Shaping an antibody against a Pseudomonas DUF1161 protein

A serine on a short strand, offering its backbone for hydrogen bonding, marked this site on the DUF1161 domain-containing protein from Pseudomonas. Beside it lay a largely hydrophobic helix face. The binder was an antibody Fv, numbered here sequentially along each chain. All structures and outcomes were computed predictions, and none was measured experimentally.

Target: MIVAGNALAAPKACEDLKAEIEAKIQAQGVTSYTLEIISAEEAKSQDPAMIVGSCNFGRMKIIYQKNDR

Starting design: VH: EVQLVESGGGLVQPGGSLRLSCAASGFILVLYPMHWVRQAPGKGLEWVASILPFGDEISYADSVKGRFTISADTSKNTAYLQMNSLRAEDTAVYYCARGTPYDVDGPTSQTIYYWGQGTLVTVSS VL: DIQMTQSPSSLSASVGDRVTITCRASQSISNYLAWYQQKPGKAPKLLIYSASSLWSGVPSRFSGSRSGTDFTLTISSLQPEDFATYYCQQALETPVTFGQGTKVEIK

Here is the predicted structure of the unmutated complex.
Amino acid sequence: MIVAGNALAAPKACEDLKAEIEAKIQAQGVTSYTLEIISAEEAKSQDPAMIVGSCNFGRMKIIYQKNDR
Amino acid sequence: EVQLVESGGGLVQPGGSLRLSCAASGFILVLYPMHWVRQAPGKGLEWVASILPFGDEISYADSVKGRFTISADTSKNTAYLQMNSLRAEDTAVYYCARGTPYDVDGPTSQTIYYWGQGTLVTVSS
Amino acid sequence: DIQMTQSPSSLSASVGDRVTITCRASQSISNYLAWYQQKPGKAPKLLIYSASSLWSGVPSRFSGSRSGTDFTLTISSLQPEDFATYYCQQALETPVTFGQGTKVEIK
């Protein structure tokens, strides 16, 4: 196997930022939402107003969506 | 559908006080830099104050330091500008503004992506 | 503090003209430069961020460029809805500073 590990996993800084953002969302009393780390390329098809964070030197974005089930 | 709606403007005498409100909808306000920018009649844009995401840092223009206070109420999703000791030169339309998302890797840009429609403050005898 | 010197303060142009507006920063700001359009009685709106990146929904006739501390907004073919006042803004640091504005008028 040339590369055995998952070198494409979200950087730790992205996961840390996501956790911090999630704590703030929960403090607002919002309980039904999604919060995802996606590539900057994937974010181009998303509403830019829903980007709540940037990490991995701009290569990753954190996207928020309020769910209404 | 980001919306920023300013309120609280009006006519006030010099030395008076006003509190401006900026009600945010379509986003969670505390996650973004929020700014107040003013524009005197027939003049250009002048930055007034900023509050960074998570309330970490607040900054003011020299012309308003000690007189104005920016704040946010997370439970109401609203930013405020408390204006004390008002002067005639504070007469302006005051815009509430949302900046760029937090960037963990470097300085967060001060670019303003979304503007409210403004509220007029007139300081006159 | 970073000073932004914008020129010209006004210009007259006809529909279809190529329009160029410049800003100079008093020190290096890298690509931390934004351009805004403002029509009378309205809030400003973002056109260009990061010196040359076009904001969502902005027509492609708008472009931005950088050479050192000199920045340029170009409208390749002026349209009737482009008659407005334009501002540059350094976006590197607080105090946030704007150019004094350029009013684009009908010739």

The serine was target S54, met by the heavy-chain CDR-H3 loop, while CDR-H1 and CDR-H2 covered the helix. Each variant was made from the best design so far, called the template, and compared with it.

The first variant was heavy-chain Y102N+D103H+V104K. Y102 and V104 had formed backbone hydrogen bonds with target S54 and touched L17 and C55, respectively, while D103 lay against S54. It ranked far worse, and no reliable binding arrangement emerged. Polar replacements for the greasy side chains may have unsettled the strand pairing, though no edit was tested alone.

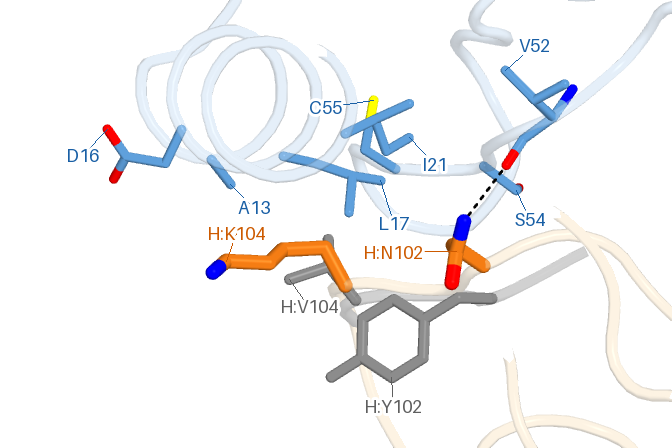
Heavy-chain V104K and Y102N near target L17, S54 and C55, with old side chains gray, new ones orange and target residues blue. The close-ups each come from a single predicted structure, whose polar contacts are dashed; the description keeps to bonds found in a majority of the models.

Heavy-chain Y32L+P101G changed a CDR-H1 tyrosine that bonded to the backbone of target A49 and I51 and a CDR-H3 proline resting on I51, V52 and G53. The modelled interface held roughly level, and the template stayed. Both smaller residues only grazed the strand, but contacts gained elsewhere, including heavy-chain F54 with target I25 and Q28, may have compensated.

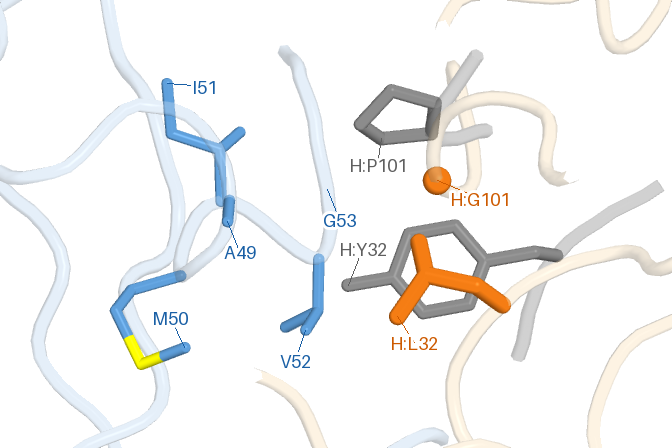
Heavy-chain Y32L and P101G beside target A49, I51, V52 and G53.

Heavy-chain R98S+P101D+Y102T replaced an arginine bonded to the target A49 backbone, the same proline, and the tyrosine on target L17. The predicted effect was strongly negative, leaving no dependable model of the complex. Y102 had again been lost, which made it a suspect without establishing its role.

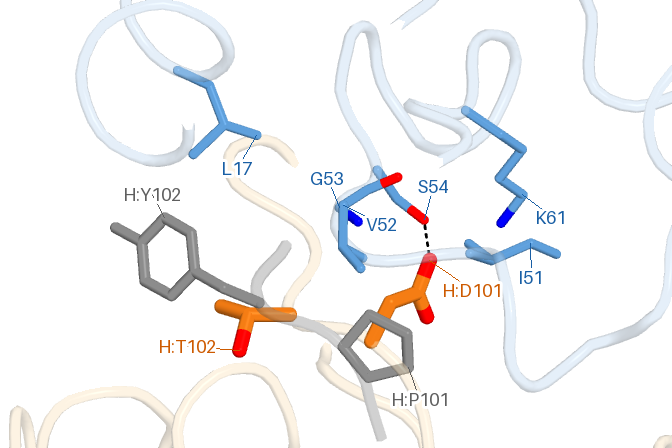
Heavy-chain P101D and Y102T near target L17 and I51 to S54.

Next, heavy-chain I28L+G55R was combined with light-chain W55F. The isoleucine had touched target I25 and Y64, the CDR-H2 glycine nothing consistently, and the tryptophan target P48. The modelled interaction got stronger, and this became the template. The leucine added target V30, the phenylalanine kept P48, and the arginine formed a salt bridge with E20. Neighbouring heavy-chain F54 also reached target L17 and I21. Charge pairing and fuller helix coverage plausibly helped, but the credit could not be divided.

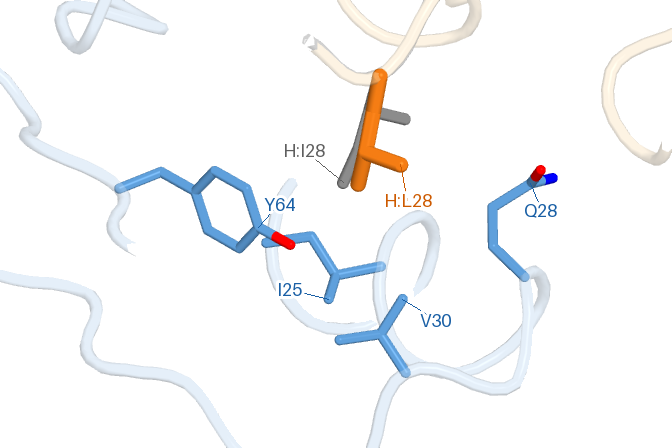
Heavy-chain I28L among target I25, Q28, V30 and Y64.

Heavy-chain D103P altered the aspartate lying against target S54, between the loop's backbone-bonded residues. The variant ranked worse. Proline hardly reached S54, and its ring, which restricts the backbone, probably suited this stretch poorly.

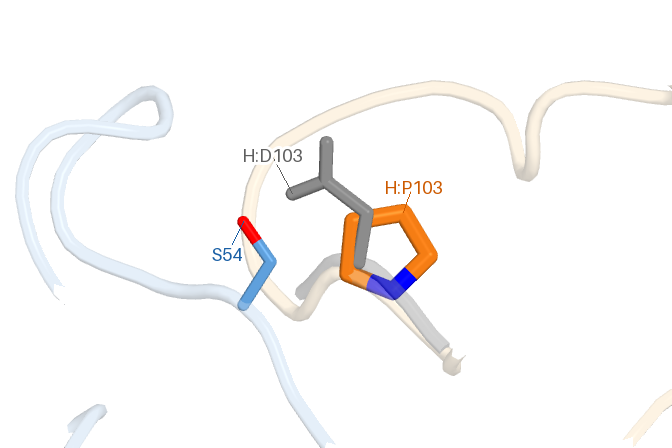
Heavy-chain D103P beside target S54.

Heavy-chain D103G removed that side chain altogether. The predicted effect was negligible, so aspartate stayed. Glycine also made little contact with target S54, suggesting that proline's problem had been its geometry more than the lost contact.

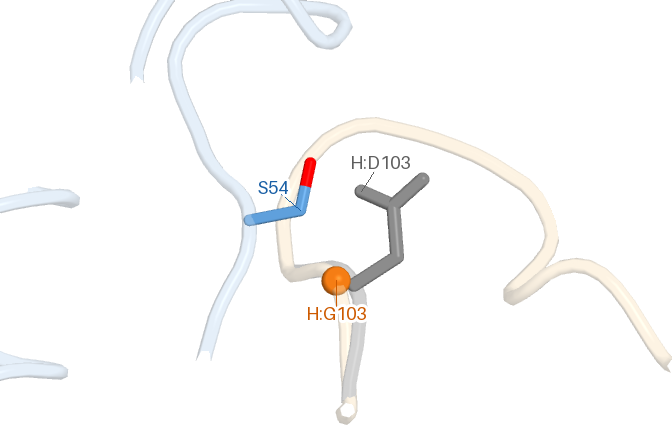
Heavy-chain D103G beside target S54.

Heavy-chain P101D was then tried alone, replacing the proline on target I51, V52 and G53. The modelled interface improved, and the edit was carried forward. Aspartate kept that packing and added hydrogen bonds to target S54, including its backbone. The gain could have come from those bonds or simply from a small polar residue fitting better than rigid proline. The earlier loss with R98S+P101D+Y102T now pointed toward the other edits.

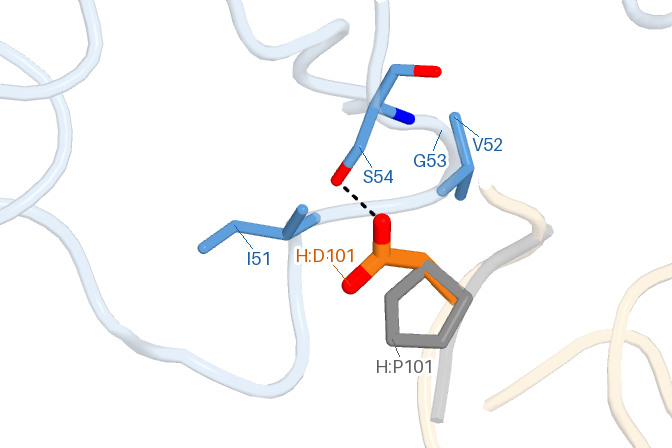
Heavy-chain P101D along target I51, V52, G53 and S54.

Heavy-chain D105E lengthened a CDR-H3 aspartate that touched target C55 to F57 and bonded to the backbone of N56 and F57. The ranking barely moved, and the template was retained. Glutamate made the same contacts, so this loop apparently accommodated either length of acid.

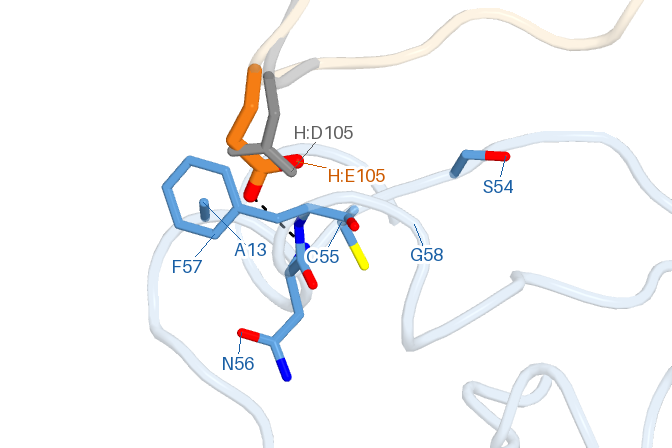
Heavy-chain D105E near target C55, N56, F57 and G58.

In heavy-chain L31Y+V104Y, the leucine had nestled among target I21, K24 and V52, and the valine against L17 and C55. The variant ranked far worse, with no trustworthy placement on the target. One or both tyrosines were probably too bulky for spaces occupied by compact aliphatic residues.

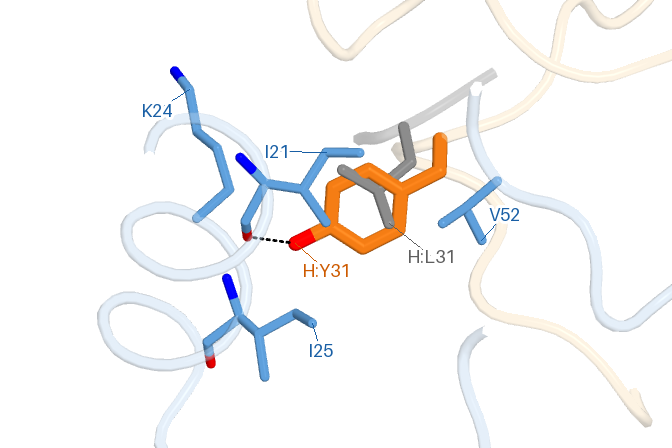
Heavy-chain L31Y among target I21, K24, I25 and V52.

Heavy-chain Y102W+D103V+Y114F changed the CDR-H3 residues on target L17 and S54, along with a tyrosine bonded to the A49 backbone. The modelled interface deteriorated sharply. Tryptophan bonded through its backbone to target V52 and S54 but lost L17, valine scarcely met S54, and phenylalanine touched A49 without a hydrogen bond. Heavy-chain F54 also left target L17, so uncovering that leucine may have been costly.

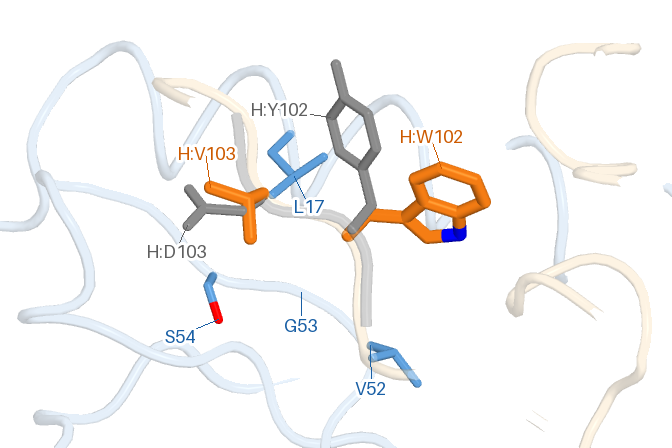
Heavy-chain Y102W and D103V near target L17, V52, G53 and S54.

Heavy-chain L28M+Y114M came with light-chain S56Y. In this template the leucine touched target I25 and Q28, the tyrosine bonded to A49, and the serine met P48. The modelled interaction got weaker. Each replacement kept its neighbours, and only the bond to A49 disappeared, so the contacts offered no firm explanation.

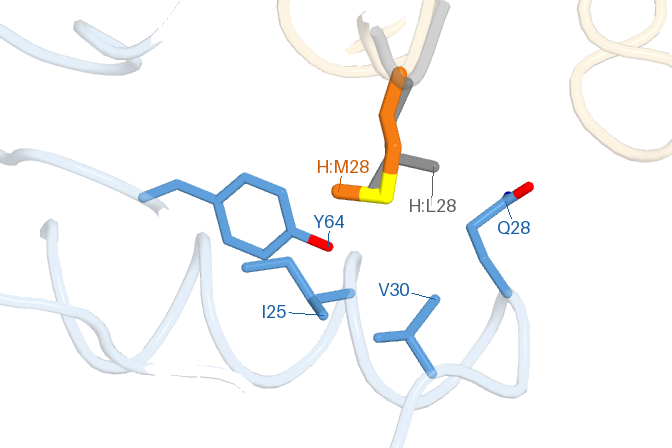
Heavy-chain L28M near target I25, Q28, V30 and Y64.

Heavy-chain D101N neutralised the aspartate that lay on target I51 to G53 and bonded to S54. The predicted effect was about nil, and aspartate remained. Asparagine preserved the packing without the hydrogen bonds, implying that size and fit mattered more here than charge or those bonds.

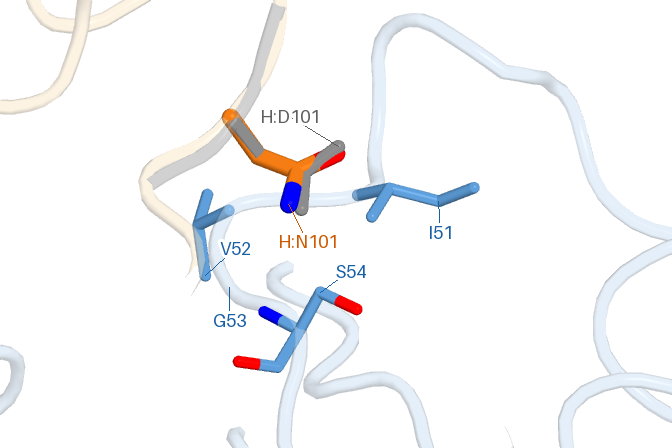
Heavy-chain D101N along target I51, V52, G53 and S54.

Heavy-chain Y32L+I112L revisited the tyrosine on target A49, I51 and V52, together with a CDR-H3 isoleucine that had no lasting target contact. The variant ranked better and became the template. Heavy-chain L32 kept only target V52, L112 stayed off the target, and L31 gained target I25. The loops may have settled more comfortably, but Y32L had earlier brought no gain alongside P101G, and neither edit was isolated.

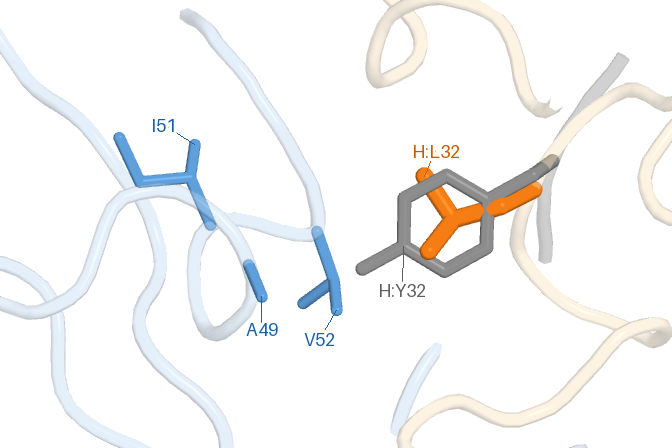
Heavy-chain Y32L beside target A49, I51 and V52.

Heavy-chain V30L+L32F+D105N enlarged the CDR-H1 residues on target K24, Q28 and V52 and neutralised the aspartate at N56 and F57. The predicted effect was negative. Phenylalanine added target I51 and asparagine kept the backbone bonds, but heavy-chain L31 lost target K24, heavy-chain Y114 its bond to A49, and light-chain F55 its contact with P48. The added bulk may have shifted the antibody, although the lost charge could also have mattered.

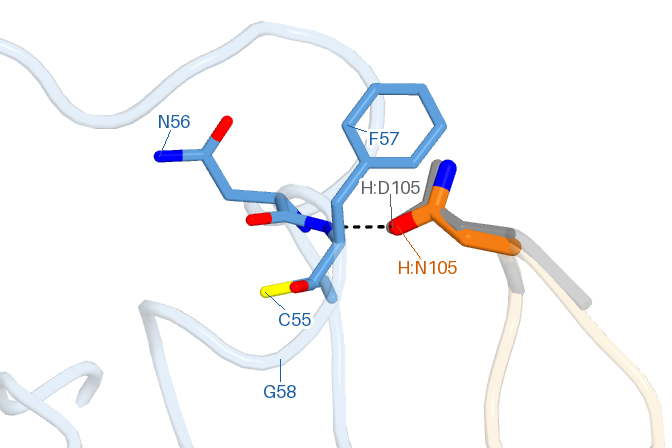
Heavy-chain D105N near target C55, N56, F57 and G58.

Heavy-chain L31F+V104I enlarged the leucine among target I21, K24, I25 and V52 and the valine on L17 and C55. The modelled interaction got much weaker. Both replacements kept their partners, and isoleucine even reached target A13, but heavy-chain V30 and L32 lost their target contacts. Crowding probably pushed CDR-H1 away, though these positions had again changed together.

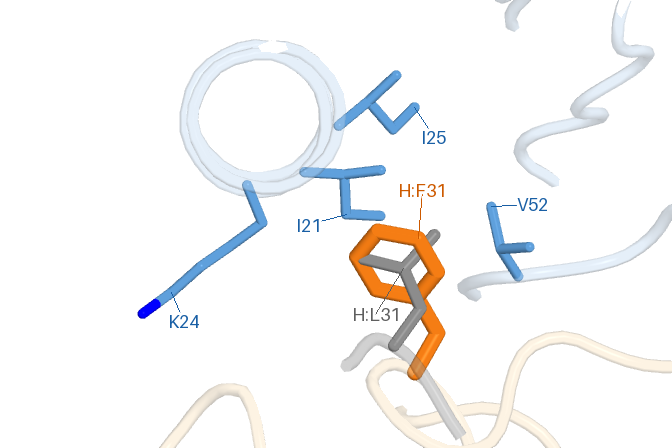
Heavy-chain L31F among target I21, K24, I25 and V52.

Heavy-chain Y114F removed the hydroxyl from the tyrosine bonded to target A49. The ranking was essentially unchanged, and tyrosine stayed. The ring still rested on A49, so the bond seemed dispensable and was unlikely to explain the earlier losses involving this position.

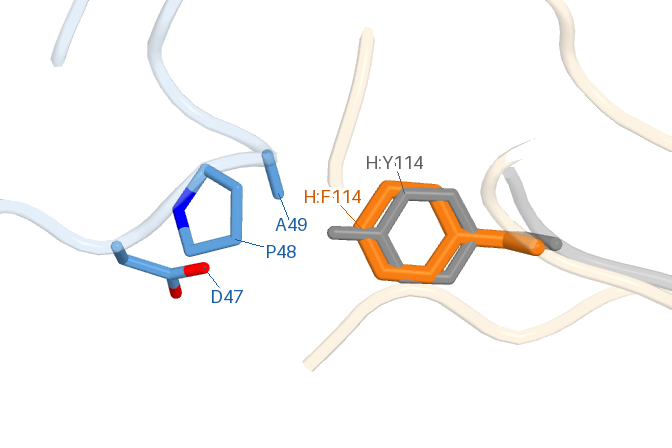
Heavy-chain Y114F beside target D47, P48 and A49.

The best design carried heavy-chain I28L+Y32L+G55R+P101D+I112L and light-chain W55F. It ranked far better than the start, with a confidently predicted interface.

Final design: VH: EVQLVESGGGLVQPGGSLRLSCAASGFLLVLLPMHWVRQAPGKGLEWVASILPFRDEISYADSVKGRFTISADTSKNTAYLQMNSLRAEDTAVYYCARGTDYDVDGPTSQTLYYWGQGTLVTVSS VL: DIQMTQSPSSLSASVGDRVTITCRASQSISNYLAWYQQKPGKAPKLLIYSASSLFSGVPSRFSGSRSGTDFTLTISSLQPEDFATYYCQQALETPVTFGQGTKVEIK

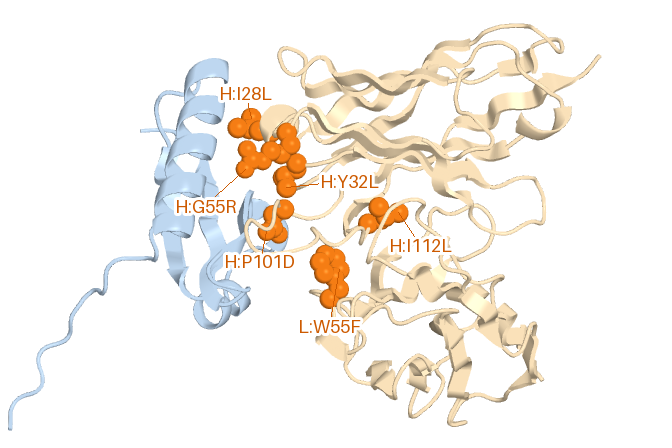
The final complex, with the target pale blue, the binder pale orange and side chains that differ from the start as orange spheres.

For this target, the predictions favored backbone pairing with S54 through heavy-chain Y102 and V104, whose side chains covered target L17 and C55. Around them they favored a small polar residue at heavy-chain 101 and an acid at 105, with aspartate or glycine tolerated at 103. On the target helix, the best design placed compact aliphatic residues from CDR-H1, aromatic heavy-chain F54, and heavy-chain R55 opposite target E20. At target P48 and A49 it used aromatic rings, and the hydroxyl of heavy-chain Y114 appeared optional. The predictions argued against proline at heavy-chain 103 and, on the evidence of combined edits only, against replacing heavy-chain Y102 or enlarging heavy-chain L31 and V104 together.